# Point substitutions in a nanobody aimed at a Suppressor of forked domain-containing protein

The target is the Suppressor of forked domain-containing protein from Mesangiospermae, possibly a single domain of it.

Target sequence: MLNYVGNDVASGPVWMEYIAFLKSMPVMTPQEESHRMTTIRKVYQKAILVPTSHVEQLWKDYDNFENSVSRTLAKGLLSEYQPKFNSAKAVYRERKKYIDDIDWNMLATPSTGSYKKSNSVWHGKDF

Starting nanobody, the first parent sequence: QVQLQESGGGLVQPGGSLRLSCAASGTNLGLNIVGWYRQAPGKERELVASIFFDGDTVYAESVEGRFTISRDNVKNTLYLQMNSLKPEDTAMYYCRDFFHDSWGQGTQVTVSS

The two are predicted to dock like this:
Amino acid sequence: MLNYVGNDVASGPVWMEYIAFLKSMPVMTPQEESHRMTTIRKVYQKAILVPTSHVEQLWKDYDNFENSVSRTLAKGLLSEYQPKFNSAKAVYRERKKYIDDIDWNMLATPSTGSYKKSNSVWHGKDF
Amino acid sequence: QVQLQESGGGLVQPGGSLRLSCAASGTNLGLNIVGWYRQAPGKERELVASIFFDGDTVYAESVEGRFTISRDNVKNTLYLQMNSLKPEDTAMYYCRDFFHDSWGQGTQVTVSS
């Protein structure tokens, strides 16, 4: 169980890539498209339950996905999964507190004027 | 380092069966998302089947009901049982460890009369 907890936190990129791949596959028939959409739903519903650093992004993506399929069904499905997602998010935030506390205690140094604090993450720039 | 070694491919007649194996080292398949992909000449690589750490499975629509993915956590080996094979199943089959973004070298499956 404890070994699994470490993998849960690190698995965010795995979920993101797996879903991206499913979305990128060419489908040729309505049956293949329906199957792909059902598969994507199944995987999102697993991913939003895992307390990863990406769980909030995965929830946003799942929300967008269901609304793109059917706004009526989205309302019911998102309501069903919201509490489960909230639980995973809470677990991640508790684990992040431990990680951030260690980082502050170990990596914090007195300012010498060379360290710059950023208020924003650069989006659209090369990482 | 993660190493994935596929085996079990070959030439088979339509309607026949094959069982592919993927022996893994440097990764624990039971704690991972692992799966089989295939690539036919001139086509993009496509997902065939995946198995999640909780044992749940995902299949491409074209193989559901005919193929079965499984794993043996003791041997750290992933399997693909392929039944009712069709000529359109002809491809190079690869196993993948999603956590480490690792691929095997592939094993050829050819379905021809």

Every structure here is a computed model, and every effect on binding is a computed estimate, not a laboratory measurement.

1. The first mutant carried Leu31Glu/Asp56Leu (residues are numbered sequentially along each chain). In the parent sequence, Leu31 in CDR1 made only light contact with the target's Tyr4 and Asn7. Asp56 in CDR2 formed salt bridges with the target's Lys42 and Lys46. Together, the substitutions were predicted to impair binding, and the parent sequence was kept. The model gave no dependable placement for either new side chain, so there are no new contacts to describe. A likely factor is that leucine has no charge to offer the two lysines, though the pair does not show how much Glu31 contributed.

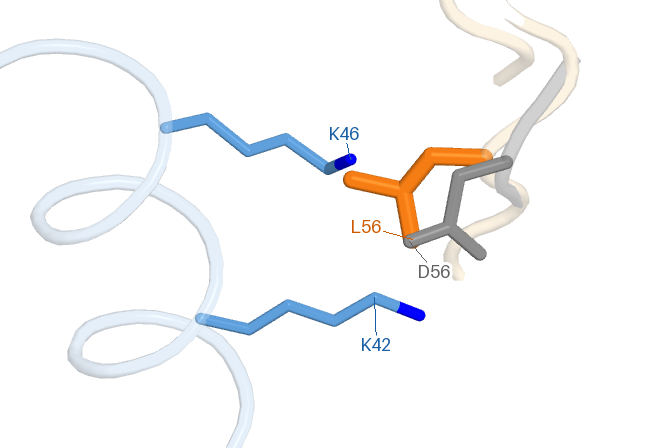
Close-up of Asp56Leu laid onto the parent's pose, with the old side chain in gray, the new one in orange and the target's Lys42 and Lys46 in blue. The close-ups each come from a single predicted structure, whose polar contacts are dashed; a bond that most other predictions lack is treated as absent in the text.

2. Next came Phe53Tyr/Asp56Glu, both in CDR2. Phe53 had rested against the target's Trp15, while Asp56 held its salt bridges to Lys42 and Lys46. This mutant, too, was predicted to impair binding relative to the parent sequence, which stayed in place. Neither new residue could be positioned with confidence. Glutamate keeps the negative charge but is longer than aspartate, so the lysines may be sensitive to the length of their partner; the double mutant alone cannot settle that.

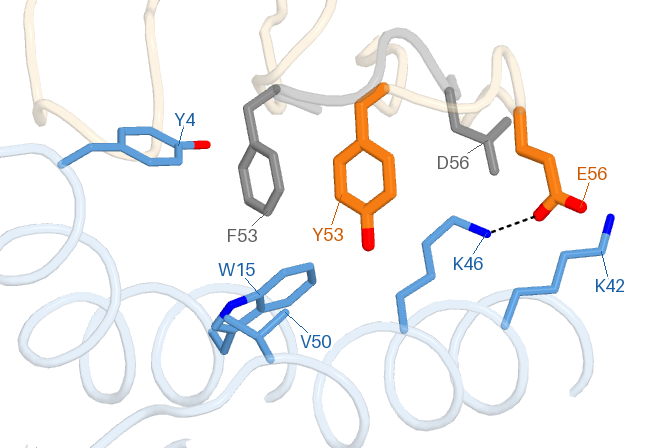
Close-up of Phe53Tyr and Asp56Glu, with the target's Tyr4, Trp15, Lys42, Lys46 and Val50.

3. The third mutant, Asp56Glu/Asp101Asn, paired the same change at position 56 with one in CDR3. Asp101 sat near the target's Glu17, a negative charge close to another negative charge. Binding was again predicted to be impaired, and the parent sequence was retained. The modelled positions of Glu56 and Asn101 were too uncertain to interpret. Neutral asparagine should have eased the repulsion from Glu17, so any such relief was evidently not enough to offset the pair's cost, which may lie in the longer acid at position 56.

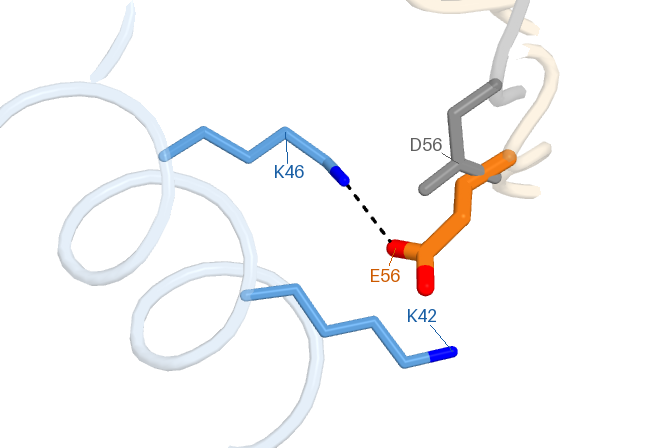
Close-up of Asp56Glu, with the target's Lys42 and Lys46.

4. Ile33Asn was a single substitution in CDR1. Ile33 had been in contact with the target's Val14 and Trp15, a largely nonpolar patch. The change was predicted to impair binding, so the parent sequence went forward unaltered. No reliable pose emerged for Asn33. The probable reason is polarity: an amide side chain is a poor match for nonpolar neighbors that had suited isoleucine.

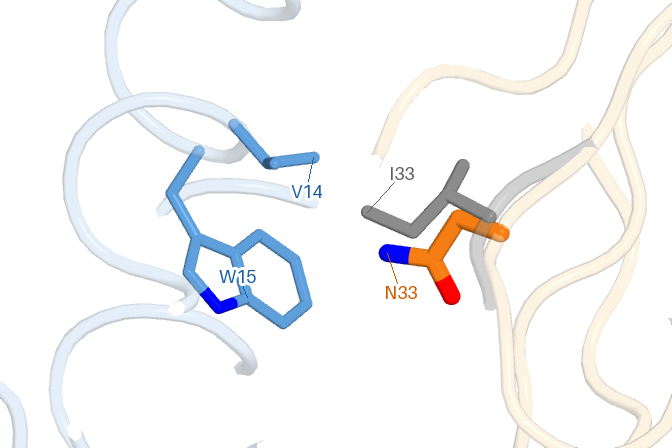
Close-up of Ile33Asn laid onto the parent's pose, with the target's Val14 and Trp15.

5. Phe98Leu tested CDR3, where Phe98 lay against the target's Tyr18. Compared with the parent sequence, which was kept, the mutant was predicted to impair binding. The contacts of Leu98 could not be read from the model. Leucine is still nonpolar but lacks an aromatic ring, which suggests that the ring itself is useful beside Tyr18.

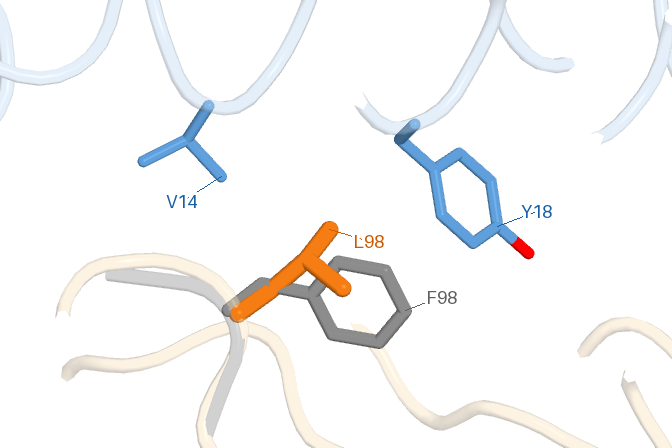
Close-up of Phe98Leu laid onto the parent's pose, with the target's Val14 and Tyr18.

6. Phe53Tyr now appeared alone, replacing the phenylalanine that touched the target's Trp15. Predicted binding was essentially unchanged, and the substitution was not carried forward. Tyr53 kept the contact with Trp15 and added one with the target's Asn7. Elsewhere, the binder's Leu31 gained contact with the target's Leu2, while Val58 lost contact with Lys42. Tyrosine preserves the aromatic ring, which probably explains why it was tolerated. The result also makes Asp56Glu the likelier source of the second mutant's predicted loss, although that change was never tested by itself.

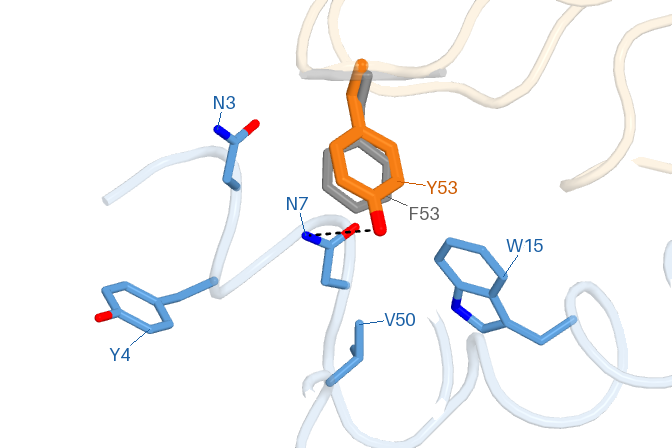
Close-up of Phe53Tyr, with the target's Asn3, Tyr4, Asn7, Trp15 and Val50.

7. Ile33Tyr returned to the CDR1 position that met the target's Val14 and Trp15. The mutant was predicted to impair binding, leaving the parent sequence as it was. Tyr33 had no trustworthy placement. Tyrosine is both larger than isoleucine and partly polar, and either property could be unwelcome here; this mutant cannot separate them.

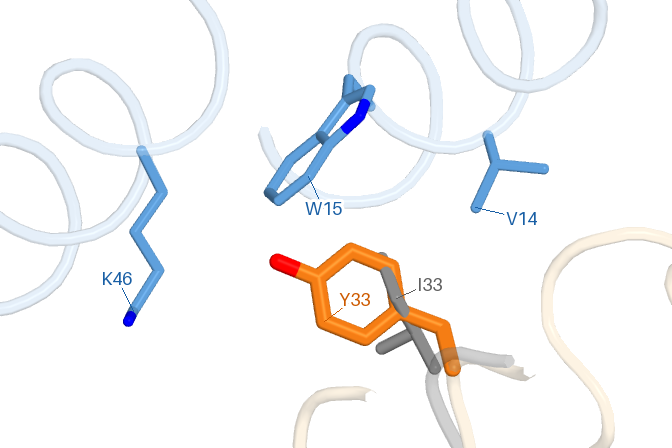
Close-up of Ile33Tyr laid onto the parent's pose, with the target's Val14, Trp15 and Lys46.

8. Ser50Gln/Phe52Trp changed two CDR2 residues. Ser50 made a hydrogen bond to the target's Tyr18 and also rested against it, while Phe52 touched Trp15, Tyr18 and Lys46. The pair was predicted to impair binding, and the parent sequence was kept. Neither replacement settled into a clear position. Both new side chains are bulkier than the old ones, so crowding is a reasonable suspicion, but the blame cannot be divided between them.

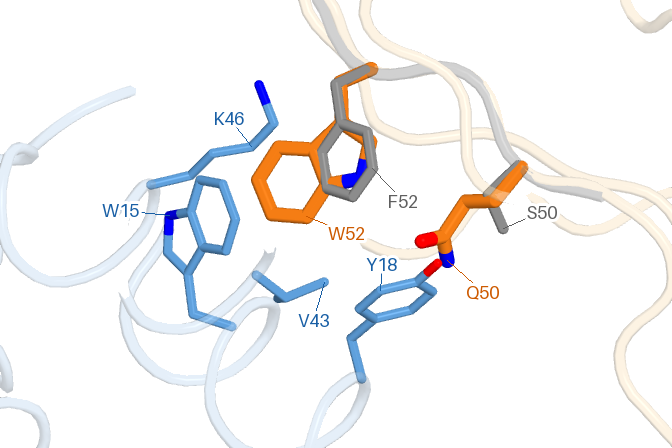
Close-up of Ser50Gln and Phe52Trp laid onto the parent's pose, with the target's Trp15, Tyr18, Val43 and Lys46.

9. Ser50Gln/Phe98Asp joined the same CDR2 change to one in CDR3. Both original residues contacted the target's Tyr18, Ser50 partly through a hydrogen bond and Phe98 through its ring. Here as well, binding was predicted to be impaired relative to the parent sequence, which remained in use. The model offered no firm contacts for Gln50 or Asp98. Putting a charge where an aromatic ring had met Tyr18 is a plausible cause, with glutamine's share unknown.

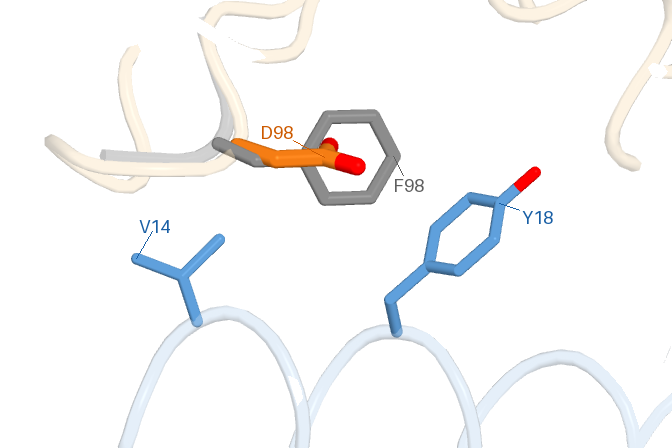
Close-up of Phe98Asp laid onto the parent's pose, with the target's Val14 and Tyr18.

10. Phe53Leu/Phe98Asn removed two aromatic rings at once: Phe53, which touched the target's Trp15, and Phe98, which touched Tyr18. The predicted effect was impaired binding, and neither change was carried forward. Where the new side chains would sit remained unclear. Losing both rings fits the result, since tyrosine had been tolerated at position 53 and leucine had been unfavorable at position 98, but the pair does not isolate either loss.

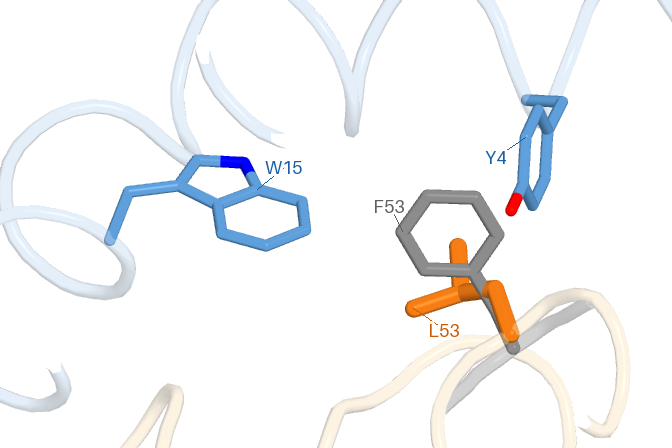
Close-up of Phe53Leu laid onto the parent's pose, with the target's Tyr4 and Trp15.

11. Leu31Trp enlarged a CDR1 side chain that only grazed the target's Tyr4 and Asn7. Despite the extra surface tryptophan could offer, the mutant was predicted to impair binding, and the parent sequence stayed. Trp31 was not placed with any confidence, so the contacts do not explain the result. Its bulk may simply be hard to accommodate.

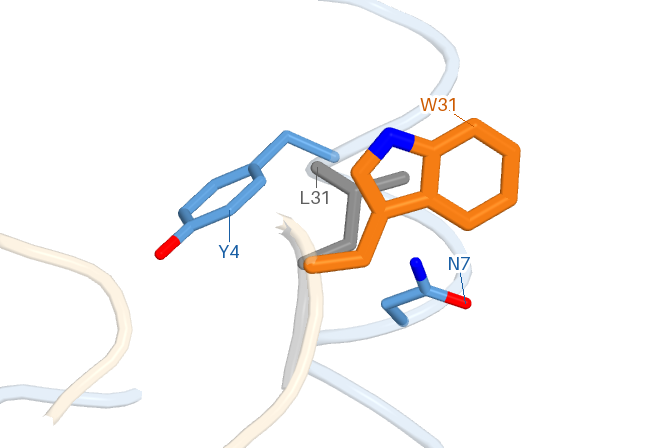
Close-up of Leu31Trp laid onto the parent's pose, with the target's Tyr4 and Asn7.

12. Phe52Asp put an acid into CDR2 in place of a phenylalanine that contacted the target's Trp15, Tyr18 and Lys46. It was predicted to impair binding, and the parent sequence was unchanged. No secure pose was available for Asp52. A negative charge might have appealed to Lys46, but it would give up the nonpolar, aromatic surface facing Trp15 and Tyr18, which probably matters more.

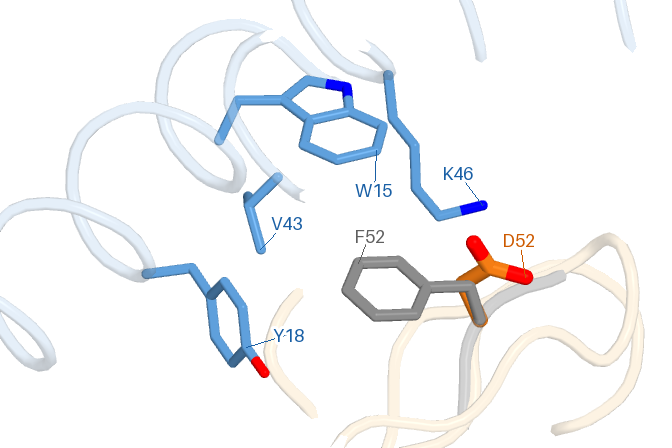
Close-up of Phe52Asp laid onto the parent's pose, with the target's Trp15, Tyr18, Val43 and Lys46.

13. Ser50Asp changed the CDR2 serine that both hydrogen-bonded to the target's Tyr18 and rested against it. This mutant was predicted to improve binding by a large margin, and it became the new parent sequence. Asp50 kept both kinds of contact with Tyr18. Around it, the binder's Phe98 gained contact with the target's Glu17, while Ile33 lost Trp15 and Val58 lost Lys42. The list of contacts alone does not account for so large a gain; one possibility is that a charged group makes a stronger hydrogen bond than a neutral hydroxyl.

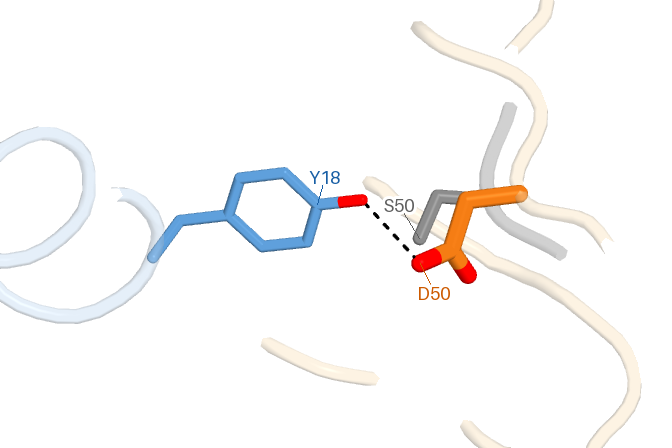
Close-up of Ser50Asp, with the target's Tyr18.

14. Thr57Ser/Val58Ile altered two neighbors in CDR2. Thr57 made a hydrogen bond to the target's Lys42 through its backbone, and Val58 touched Thr39. The double mutant was predicted to improve binding, and both substitutions were carried into a new parent sequence. Ser57 kept the backbone hydrogen bond, while Ile58 touched Tyr18, Thr39 and Lys42. The larger nonpolar side chain may have helped by reaching more of the target, but the two changes were not separated.

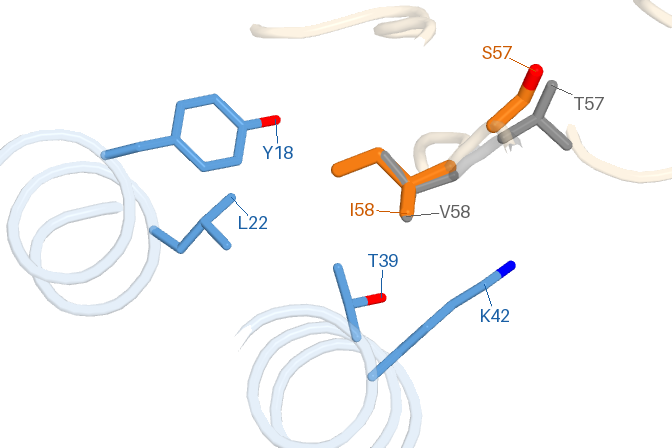
Close-up of Thr57Ser and Val58Ile, with the target's Tyr18, Leu22, Thr39 and Lys42.

15. Ile33Phe tried another aromatic residue in CDR1, where Ile33 now touched the target's Tyr18. The substitution was predicted to impair binding, so isoleucine was retained. This time the contacts were legible: Phe33 met Val14, Trp15 and Tyr18, more residues than isoleucine had. The contacts therefore do not explain the loss. Phenylalanine has no hydroxyl, so polarity cannot be the whole problem at this position, and the size of an aromatic ring becomes a likelier one.

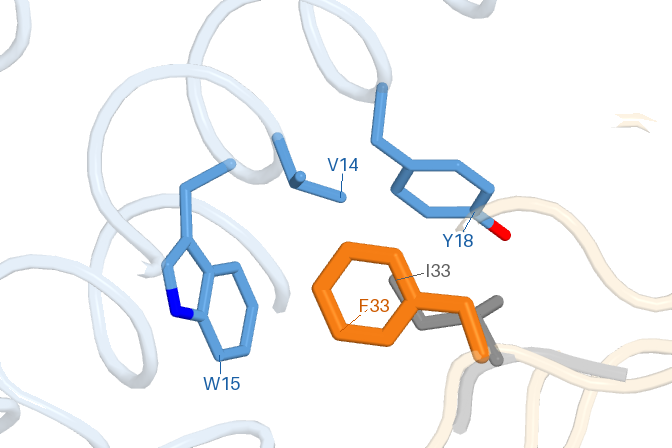
Close-up of Ile33Phe, with the target's Val14, Trp15 and Tyr18.

16. Phe52Asp/Arg96Gly combined a CDR2 change with one in CDR3. Phe52 now contacted the target's Trp15, Tyr18, Val43 and Lys46, whereas Arg96 had only a faint contact with Phe21. Binding was predicted to be severely impaired, and the parent sequence was kept. Neither new residue had a usable modelled position. Losing the phenylalanine's broad contact is a likely contributor, given the earlier result for Phe52Asp alone, but the part played by Gly96 is unknown.

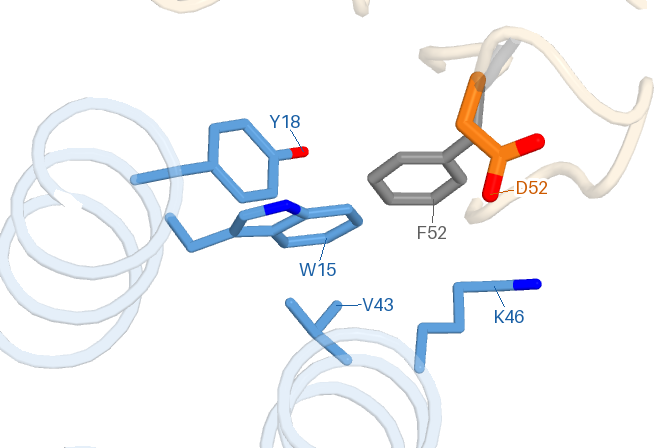
Close-up of Phe52Asp laid onto the parent's pose, with the target's Trp15, Tyr18, Val43 and Lys46.

17. Phe53Ala/Asp54Thr affected adjacent CDR2 residues: Phe53, in contact with the target's Trp15, and Asp54, in a salt bridge with Lys46. The mutant was predicted to impair binding, and the parent sequence remained. Neither Ala53 nor Thr54 held a lasting contact with the target, and the whole binding pose shifted. Ile33 gained Val14, Ile58 gained Val43 and Arg96 gained Phe21, but Leu47 lost Met25, Phe52 lost Lys46 and Asp56 lost its salt bridge with Lys42. Removing a ring and a charge together probably loosened this edge of the interface, with no way to rank the two.

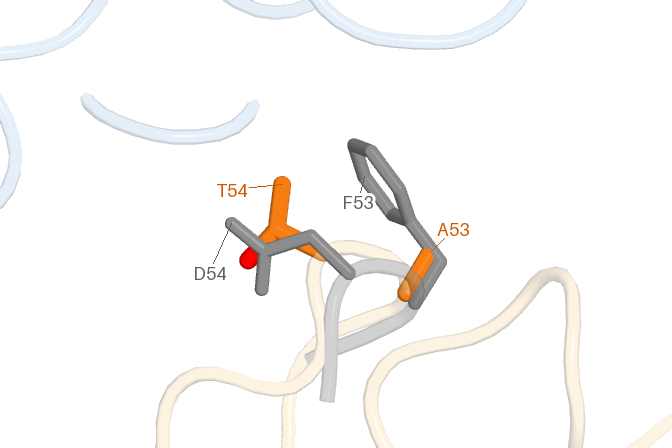
Close-up of Phe53Ala and Asp54Thr, with the old binder laid onto the new pose and no target residue close enough to be drawn.

18. Ile58Val/Phe99Val restored valine at position 58 in CDR2 and shortened a CDR3 side chain. Ile58 had touched the target's Tyr18, Thr39 and Lys42, and Phe99 had touched Val14. The pair was predicted to improve binding, and it became the parent sequence. Val58 kept Thr39 and Lys42 but gave up Tyr18; Val99 still met Val14, which Ile33 now touched as well. A smaller nonpolar residue at position 99 may fit better beside Val14, though the reversal at position 58 could also have contributed.

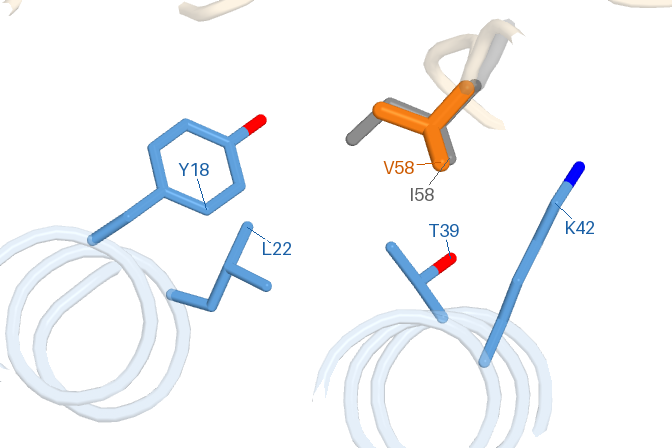
Close-up of Ile58Val, with the target's Tyr18, Leu22, Thr39 and Lys42.

19. Ile33Phe/His100Tyr revisited CDR1 alongside a CDR3 change. Ile33 was touching the target's Val14 and Tyr18, while His100 had no steady contact with the target. The mutant was predicted to impair binding, and the parent sequence was left intact. Phe33 again reached Val14, Trp15 and Tyr18, and Tyr100 remained without a steady contact. As before, added contacts did not bring a predicted benefit. The bulk of Phe33 is a plausible reason, consistent with its earlier result alone, but Tyr100 may have played a part.

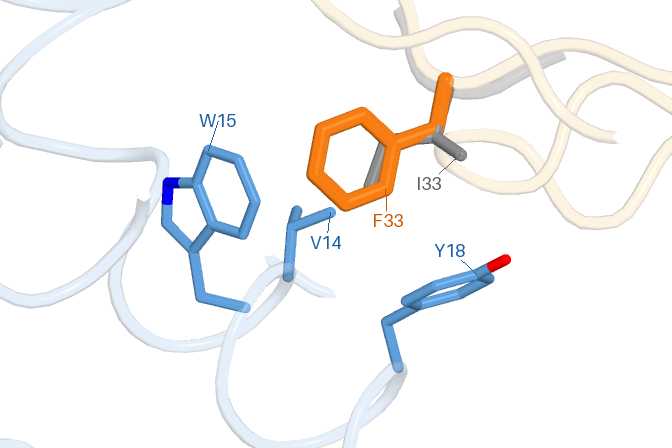
Close-up of Ile33Phe, with the target's Val14, Trp15 and Tyr18.

The best design overall was therefore the mutant from the eighteenth trial. It differs from the starting nanobody by Ser50Asp/Thr57Ser/Phe99Val, and its predicted binding is far better.

Final nanobody: QVQLQESGGGLVQPGGSLRLSCAASGTNLGLNIVGWYRQAPGKERELVADIFFDGDSVYAESVEGRFTISRDNVKNTLYLQMNSLKPEDTAMYYCRDFVHDSWGQGTQVTVSS

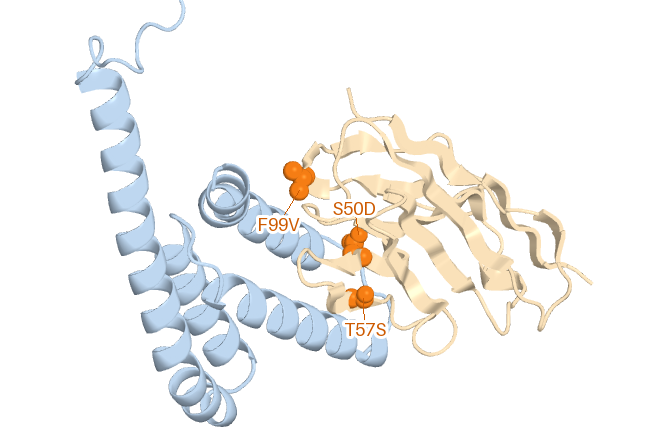
The whole final complex, with the target in pale blue, the binder in pale orange and the side chains that differ from the start shown as orange spheres.

What does this target want from a binder? The predictions favor a nonpolar, partly aromatic center bordered by well-placed acids. Phenylalanine at binder position 52 serves the center by meeting the target's Trp15, Tyr18, Val43 and Lys46; aspartate there was unfavorable. Position 53 wants an aromatic ring against Trp15, with phenylalanine and tyrosine about equal, while leucine and alanine appeared only in unfavorable pairs. Position 98 favors phenylalanine beside Tyr18: leucine alone was worse, and the polar replacements came in unfavorable pairs.

Size matters as well. Position 33 favors isoleucine over asparagine, tyrosine or phenylalanine, so it seems to want a nonpolar side chain without an aromatic ring's bulk, even when the ring touches more of the target. At position 99, valine looks promising against Val14, though it was tested only alongside a change at position 58. That position accepted both valine and isoleucine in improved mutants. Position 31 is best left as leucine, since tryptophan was unfavorable despite the light contact there.

Among the acids, aspartate at position 50, facing Tyr18, has the clearest support, because it brought a large predicted gain on its own. Glutamine there appeared only in unfavorable pairs. Aspartates at positions 54 and 56 suit the target's Lys42 and Lys46. Replacing either is best avoided, and even glutamate at position 56 looks risky, although neither position was tested in isolation. Serine at position 57 is compatible with the backbone hydrogen bond to Lys42, but its separate value is unproven.

Several other modelled contacts were never varied: Tyr37 with Phe21, Leu47 with Met25, and Tyr59, Glu61 and Glu64 with His35. Keeping them is the cautious choice. The broader lesson is to match charge, ring and size to each neighbor, and not to assume that more contacts mean better predicted binding.